# Reading a minibinder's interface with a TfoX domain

The surface this binder covers is a patch of methionines and aromatic rings, set on strands and loops and bordered by exposed backbone and a lysine-rich C-terminal tail. It belongs to the target, a TfoX N-terminal domain-containing protein from Ekhidna.

Target sequence: MWRKASEETLRLYSELLATVGLEQKGKNMPYTSMNGNMYSFVAKEGYVAIRLPEEEKQAFMDTYNAGPAISYGATMQGYVHVPEDVLKNTKELAAYMNKSHEFAKTLKPKPTKKK

Starting minibinder, 74 residues: MSKVEKLAKKIAKKYPDFKYRVFFDGSEGKDYVVLIDPKTEEVIVFKVKDSKTYEEVKPSKAMDIVMEFINDLD

The two are predicted to dock like this:
């Protein structure tokens, strides 16, 4: 059965999105998307992942001693794993979330339809 | 029933206990058949090449579709 992240992680993610004014999607695994391109999500393993341009991704990882996001046993290209202590600092993380959103706007639209 | 829906049913017969859905990626103009084992949560992704052929792709390369699939399940 699908397991959700902790209540605290979900609350902090929702607080982050509210701080930056972004729409949360998803019931089982919360996420954000722009024109069909996902740019952040809460993994079933319980961590928050944020998509960033390469320079910002490297800066994030260096600043917070963080690593790439891994899901289904594979590296998620462009995503960082947000450490729990960084997630608790919502105002600091908001700047990176805004950069992620702006980056997603530059991506080729990816309209997906369920059949 | 469309050709891709017929193909998805043929694929799903190989995985009788899996849930599945078909998604269309408008950026590529390609259909995907996505399946999950409800017991293990193993995800399998097939990119449809034509009415009879398909190839397996890593879920990490189709995560936008996987996320929509996961959030569409009951």
């Amino acid at each position: 059965m699908w397991r959700k992240a902790s209540e605290e992680t979900l609350r902090l993610y929702s607080e982050l999105l509210a701080t930056v004014g972004l729409e949360q999607k998803g019931k089982n695994m919360p996420y954000t998307s722009m024109n069909g391109n996902m740019y952040s999500f809460v993994a079933k393993e319980g961590y928050v992942a944020i998509r960033l341009p390469e320079e910002e991704k490297q800066a994030f990882m260096d600043t917070y001693n963080a690593g790439p996001a891994i899901s289904y046993g594979a590296t998620m290209q462009g995503y960082v794993h947000v450490p729990e202590d960084v997630l608790k600092n919502t105002k600091e993380l908001a700047a990176y979330m805004n950069k992620s959103h702006e980056f997603a706007k530059t991506l080729k639209p990816k309209p997906t339809k369920k059949k | 029933m469309s050709k891709v829906e017929k193909l998805a049913k043929k694929i799903a017969k190989k995985y009788p206990d899996f849930k599945y859905r078909v998604f269309f990626d408008g950026s590529e103009g390609k259909d995907y058949v996505v399946l999950i084992d409800p017991k293990t949560e193993e995800v399998i992704v097939f990119k449809v090449k034509d009415s009879k052929t398909y190839e397996e792709v890593k879920p990490s390369k189709a995560m936008d579709i996987v996320m929509e699939f996961i959030n569409d399940l009951d």

All structures here are models, and each verdict on binding comes from computation rather than measurement.

At the start, the binder's second helix lies across the target's M29, M38, F41, Y72 and M76. Its first strand runs beside the target's tail, and its third strand reaches the target's W2. Each mutant is made from the best design so far and compared with it.

## G26V

What happens when a glycine in the binder's loop after the first strand becomes valine? Predicted binding stays about the same. The backbone hydrogen bond to the target's P111 remains, and valine adds contact with P111 and K113. Meanwhile the binder's S27 and D64 stop resting against target K110, which may offset the gain. Glycine stays.

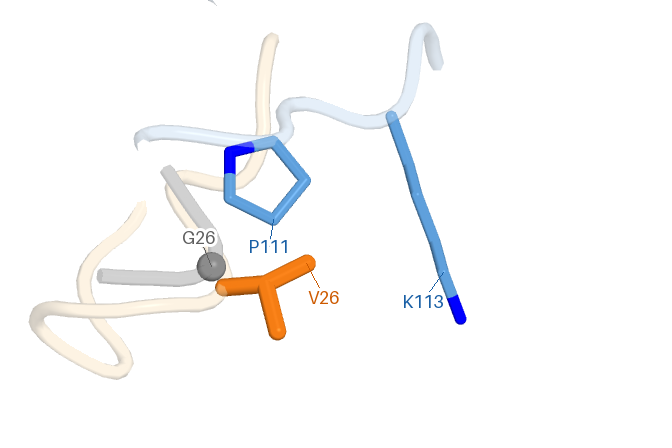
G26V, with the old residue in gray, the new side chain in orange, and the target's P111 and K113 in blue. Dashes in these pictures mark polar contacts in a single prediction; the text follows the consensus of the predictions, so the two can differ.

## P38I

How does isoleucine fare in place of the loop proline at binder position 38? It is predicted to strengthen binding. Proline has no steady contact with the target, whereas isoleucine grazes its M1 and W2, and the binder's V43 now meets W2 too. More nonpolar cover for the tryptophan may outweigh losses elsewhere, including a hydrogen bond from the backbone of binder I70 to target N28. P38I is carried forward.

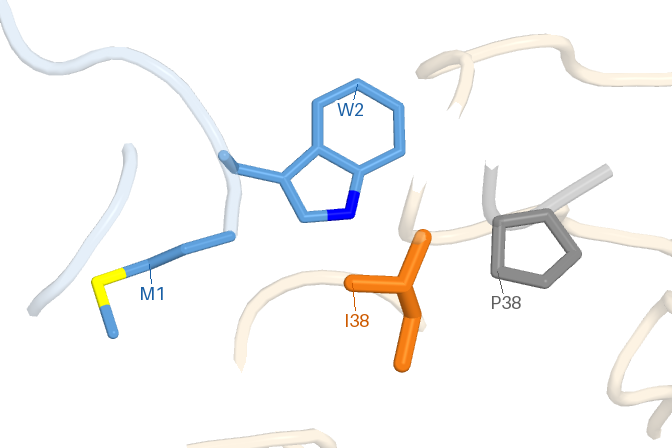
P38I beside the target's M1 and W2.

## G26L

What does leucine do at the binder's loop position 26? The prediction is essentially unchanged. Leucine keeps the backbone bond to target P111 and leans on that proline. Other contacts shift both ways: binder D64, for example, gains a hydrogen bond to target S33 but loses its salt bridge to K110. The mutation is not kept.

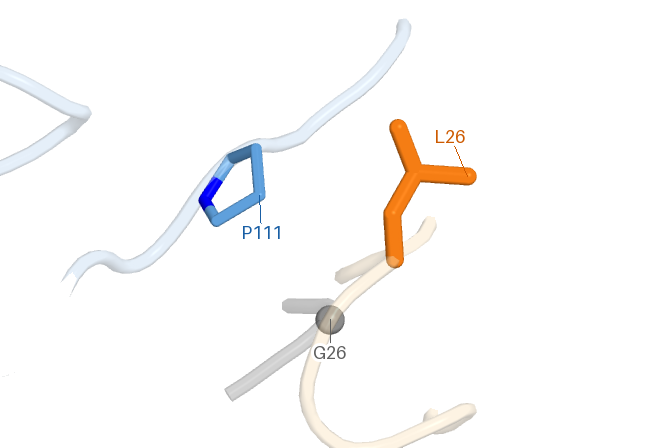
G26L with the target's P111.

## E41D

Does it matter if E41, on the binder's third strand, is shortened to aspartate? The mutant is predicted to bind worse. Glutamate touches the target's W2, hydrogen-bonds to the backbone of R3 and pairs with K44. Aspartate holds the same charge closer to the main chain, where it may be harder to accommodate, but the mutant cannot be placed reliably enough to tell. It is set aside.

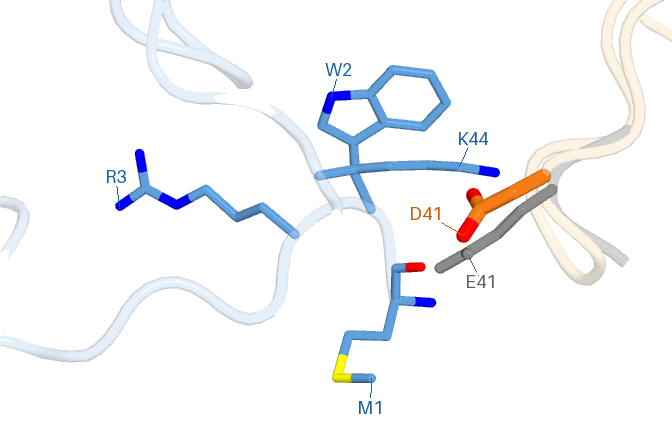
E41D among the target's M1, W2, R3 and K44.

## R21Y

What if tyrosine replaces R21 on the binder's first strand? This is computed to be strongly unfavorable. Arginine lies against the target's K114, so removing a positive charge might have been expected to ease repulsion. The mutant has no dependable modelled position on the target, and the contacts do not explain the loss. Arginine stays.

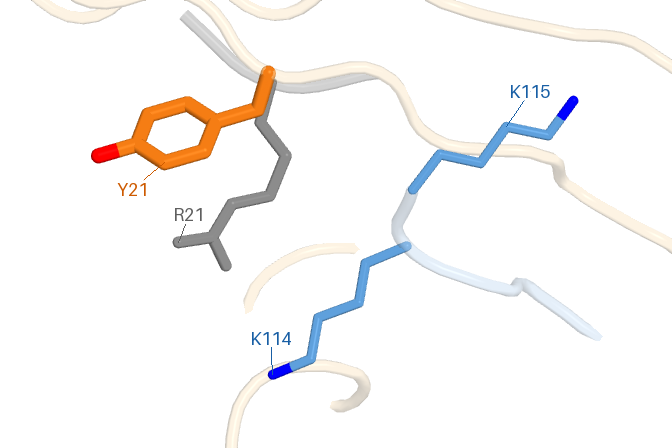
R21Y laid onto the earlier design's pose, near the target's K114 and K115.

## N71R

How does arginine compare with N71 on the binder's second helix? It comes out far behind in the prediction. Asparagine sits against the target's G26 and hydrogen-bonds to the backbone of K27, N28 and M29. A compact amide can both donate and accept such bonds, and a long, charged arginine probably fits this loop poorly, though its placement is uncertain. Asparagine is retained.

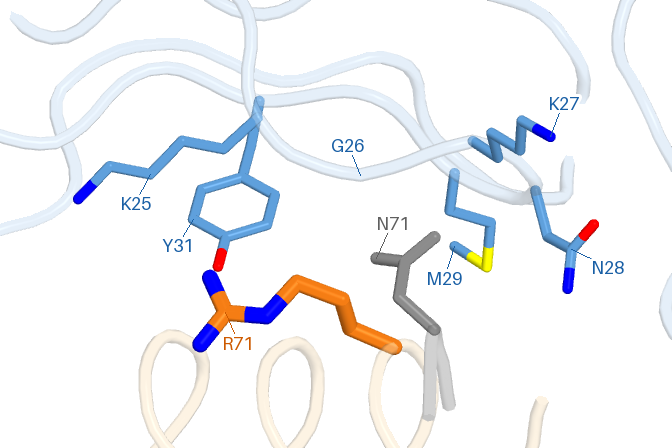
N71R overlaid on the earlier pose, with the target's K25 through M29 and Y31.

## F23L

What follows from trading F23, on the binder's first strand, for leucine? The result is a much poorer predicted binder. Phenylalanine rests against the target's K114, and an aromatic face suits lysine's long chain and charged tip. Leucine may lose that pairing or support the strand less well; no trustworthy arrangement emerges to settle which. The ring stays.

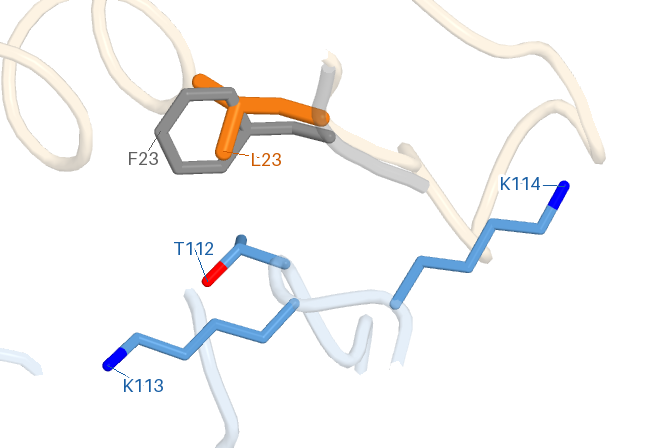
F23L alongside the target's T112, K113 and K114.

## M67Y

What happens when M67, on the binder's second helix, becomes tyrosine? The mutant comes out ahead in the prediction. Like methionine, tyrosine nestles among the target's M29, Y31, M38 and F41, but it also hydrogen-bonds to the backbone of V42. The binder's M63 gains contact with target F41 as well. The ring seems to fill a nonpolar pocket while carrying its hydroxyl to a polar partner. M67Y joins P38I in the best design so far.

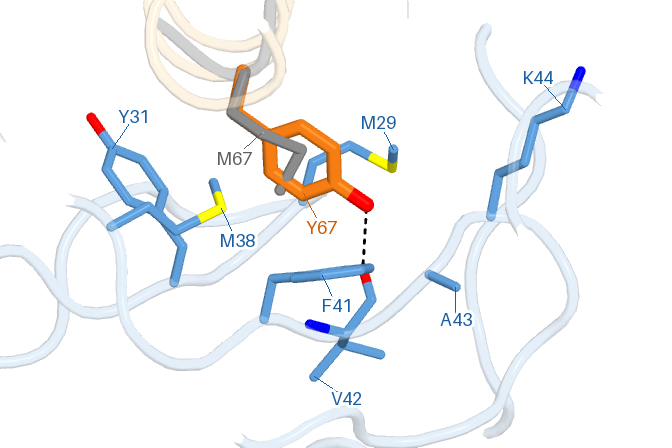
M67Y with the target's M29, Y31, M38, F41 and V42.

## G26L with Y67 present

How does leucine at binder position 26 behave in this new background? It is computed to be roughly neutral. As before, it touches target P111 and preserves the backbone bond. The binder's R21 and V22 pick up contacts with target K114 and K115, while its S27 lets go of target K108, suggesting that one hold on the tail is exchanged for another. Glycine remains.

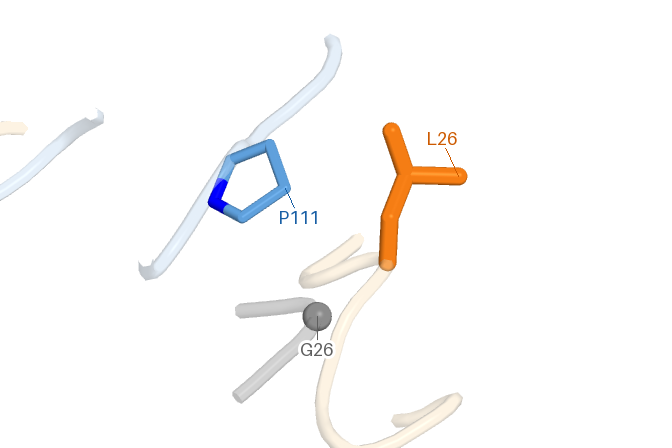
G26L next to the target's P111.

## S27I

What is the effect of isoleucine at the binder's neighboring loop residue, S27? It is predicted to weaken binding. Serine lies against the target's K108 and K110, with a hydrogen bond from its backbone to K108. Isoleucine only brushes K110, and the bond between binder G26 and target P111 disappears. A bulky, branched residue may pull the loop out of line with the tail. Serine is kept.

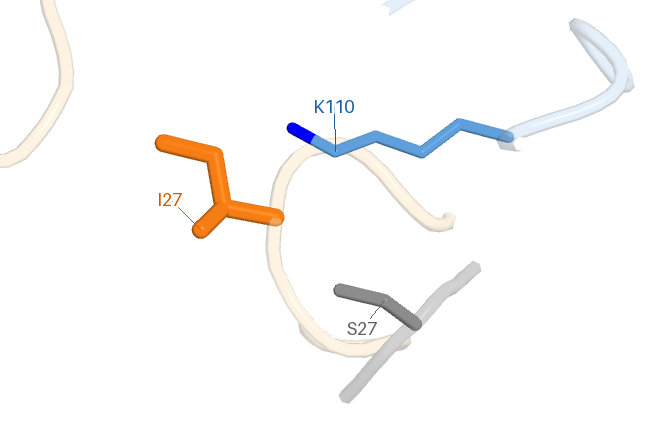
S27I near the target's K110, with the old binder laid onto the new pose.

## I38K

What if the binder's loop residue I38 becomes lysine? The mutant is predicted to bind far worse. Isoleucine makes only light contact with the target's M1 and W2. A positive charge may be unwelcome beside these nonpolar residues and the nearby R3, although the modelled complex is too uncertain to confirm this. Isoleucine stays.

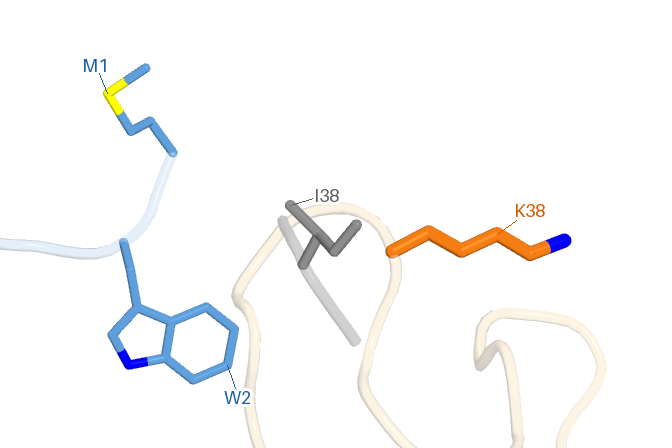
I38K placed on the earlier pose, beside the target's M1 and W2.

## Y67F

Does removing the hydroxyl from the binder's Y67 make a difference? Phenylalanine is predicted to weaken binding greatly. Its ring still meets the target's M29, Y31, M38 and F41, but it cannot bond to the V42 backbone. Because only the hydroxyl differs, that bond is a likely source of tyrosine's advantage, though binder M63 also loses touch with target F41 and the tail contacts shift. Tyrosine is retained.

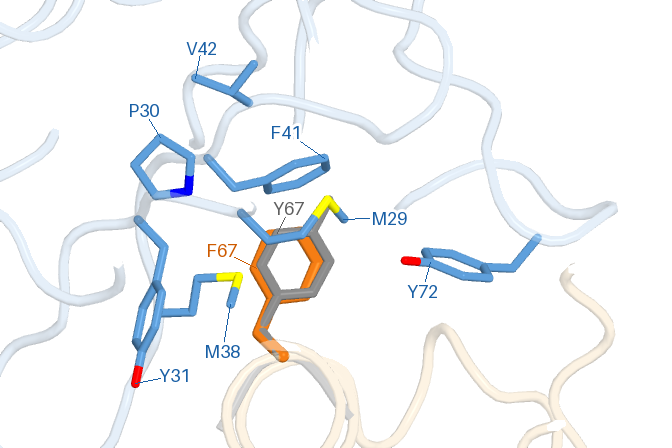
Y67F among the target's M29, Y31, M38, F41 and V42.

## I70Q

How does glutamine fare at I70, on the binder's second helix? It falls far behind in the prediction. Isoleucine fits against the target's W2 and M29, both good partners for a hydrocarbon side chain. A polar amide would plausibly give up water there for little return, but the mutant yields no reliable structure of the complex. The mutation is dropped.

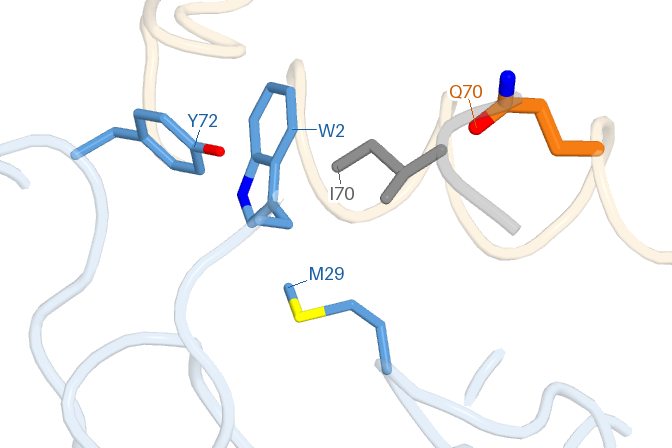
I70Q superimposed on the earlier pose, with the target's W2, M29 and Y72.

## M63T

What does threonine do in place of the binder's M63, on the same helix? The change is computed to be highly unfavorable. Methionine spans the target's F41, Y72 and M76; threonine touches M38 and M76 and reaches neither ring. The lost aromatic contacts probably matter, and threonine's branched shape is also less suited to a helix. Methionine stays.

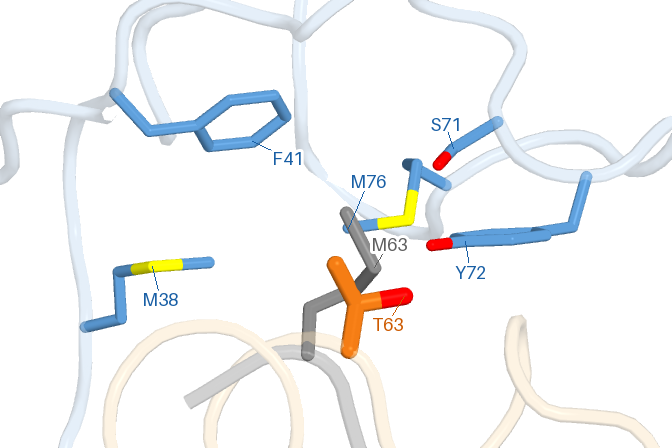
M63T with the target's M38, F41, S71, Y72 and M76.

## G26M

What about methionine at the binder's loop position 26? It comes out about level in the prediction. The backbone bond to target P111 persists, and the side chain lies along P111 and K113. Contacts with target K114 and K115 appear, but those with K108 and the salt bridge to K110 vanish. Added bulk again seems merely to rearrange the tail, and glycine is kept.

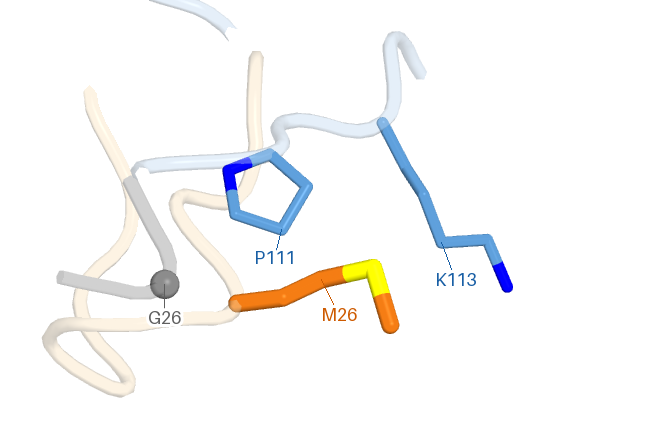
G26M beside the target's P111 and K113.

## Y67L

How does leucine compare with the binder's Y67? It makes a much poorer predicted binder. Leucine reaches the target's M29, M38 and F41, but misses Y31 and offers no hydrogen bond to V42. Binder M63 also parts from target F41. Nonpolar character alone appears unable to replace tyrosine, which stays.

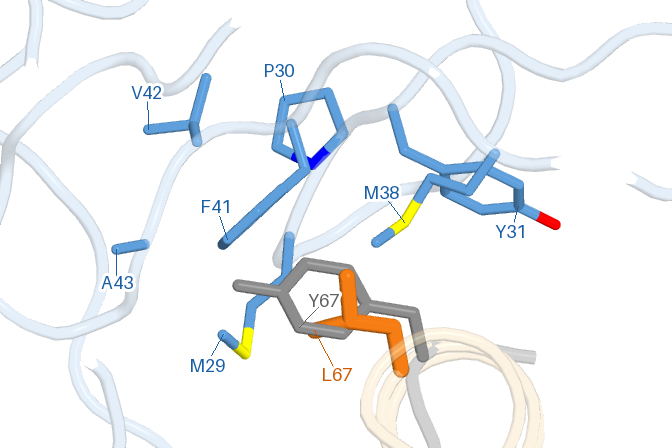
Y67L with the target's M29, Y31, M38, F41 and V42.

## Y67Q

And what of glutamine at binder position 67? It is predicted to bind worse, though by less than phenylalanine or leucine. Glutamine touches the same pocket residues as tyrosine and hydrogen-bonds to the target's backbone at M29 and V42, while binder G26 and S27 lose their bonds to the tail. The polar bonds may partly make up for the missing ring. They cannot be the whole story, since the original methionine lacks them and also trails tyrosine only moderately, perhaps helped by its flexibility. Y67 remains.

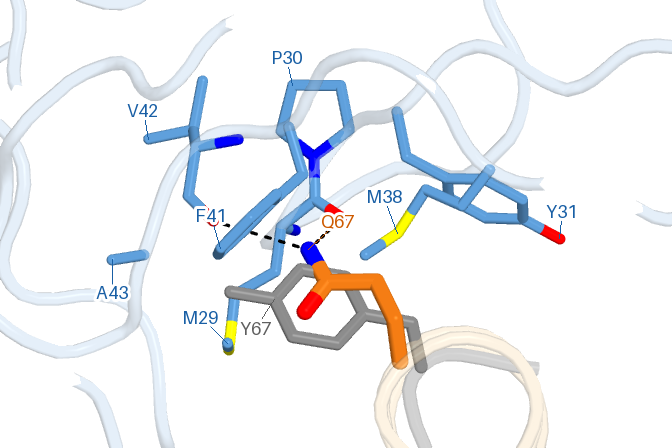
Y67Q amid the target's M29, Y31, M38, F41 and V42.

## F24V

What happens when F24, on the binder's first strand, becomes valine? The mutation is computed to be unfavorable. Phenylalanine stretches along the target's T112, K113 and K114, whereas valine reaches only K114. Binder G26 and S27 also lose their backbone bonds to the tail. Despite new contacts from binder K58 and D64, the broad ring appears more useful, perhaps because it steadies the tail. It is retained.

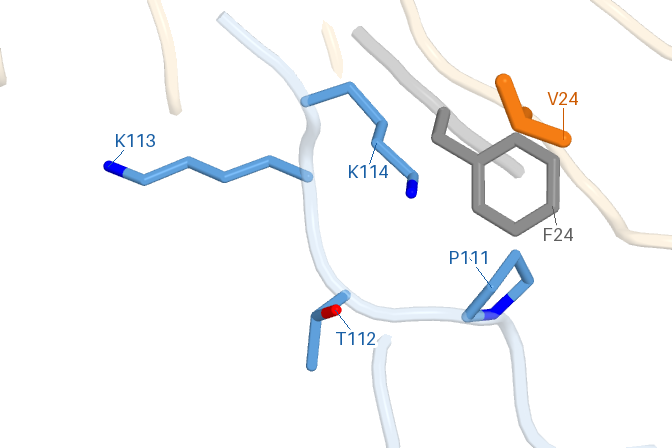
F24V along the target's P111, T112, K113 and K114.

## E41G

What if E41, on the binder's third strand, loses its side chain altogether? Glycine is predicted to strengthen binding. Glutamate's contacts with target W2 and R3 go, as does the contact of binder V43 with W2. In their place, the backbone of G41 hydrogen-bonds to target Y72, and that of binder I38 to target W2. Given the result with aspartate, clearing away the acidic side chain may let the main chain approach these rings in a way that shortening it does not. E41G is carried forward.

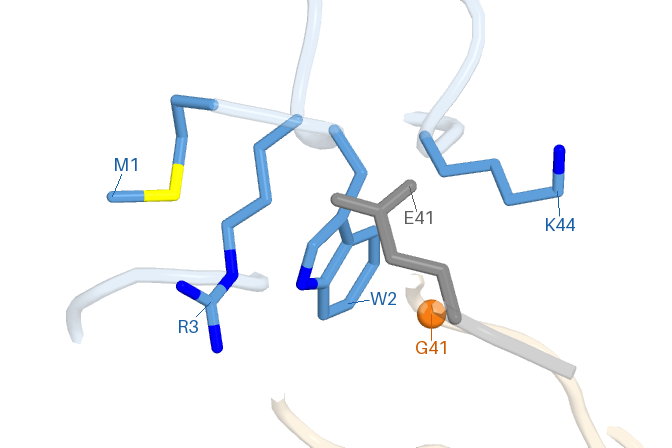
E41G with the target's M1, W2, R3 and K44.

## The resulting design

The best design overall combines P38I, M67Y and E41G. It is predicted to bind far better than the starting design, and its interface is modelled with confidence.

Final sequence: MSKVEKLAKKIAKKYPDFKYRVFFDGSEGKDYVVLIDIKTGEVIVFKVKDSKTYEEVKPSKAMDIVYEFINDLD

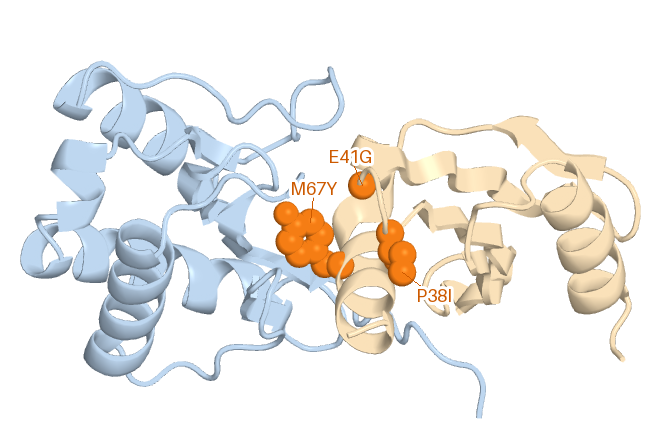
The whole final complex, with the target in pale blue, the binder in pale orange and the side chains that differ from the start as orange spheres.

## What this target wants from a binder

The predictions favor a helix that combines nonpolar packing with hydrogen bonds to the target's backbone. Tyrosine at binder position 67 does both, filling the pocket of target M29, Y31, M38 and F41 while bonding to V42. Around it, they favor a long nonpolar methionine at 63, a hydrophobic isoleucine at 70 and a compact asparagine at 71. Phenylalanine or leucine at 67, threonine at 63, glutamine at 70 and arginine at 71 all carry large predicted costs.

Near the target's W2 and Y72, the preferred binder residues are isoleucine at 38 and glycine at 41, each bonding through its backbone; lysine at 38 and aspartate at 41 are disfavored. Along the target's tail, the predictions favor keeping the binder's R21, the aromatic rings at 23 and 24, and the small serine at 27. Position 26 tolerates valine, leucine and methionine, but their extra contacts bring no predicted gain.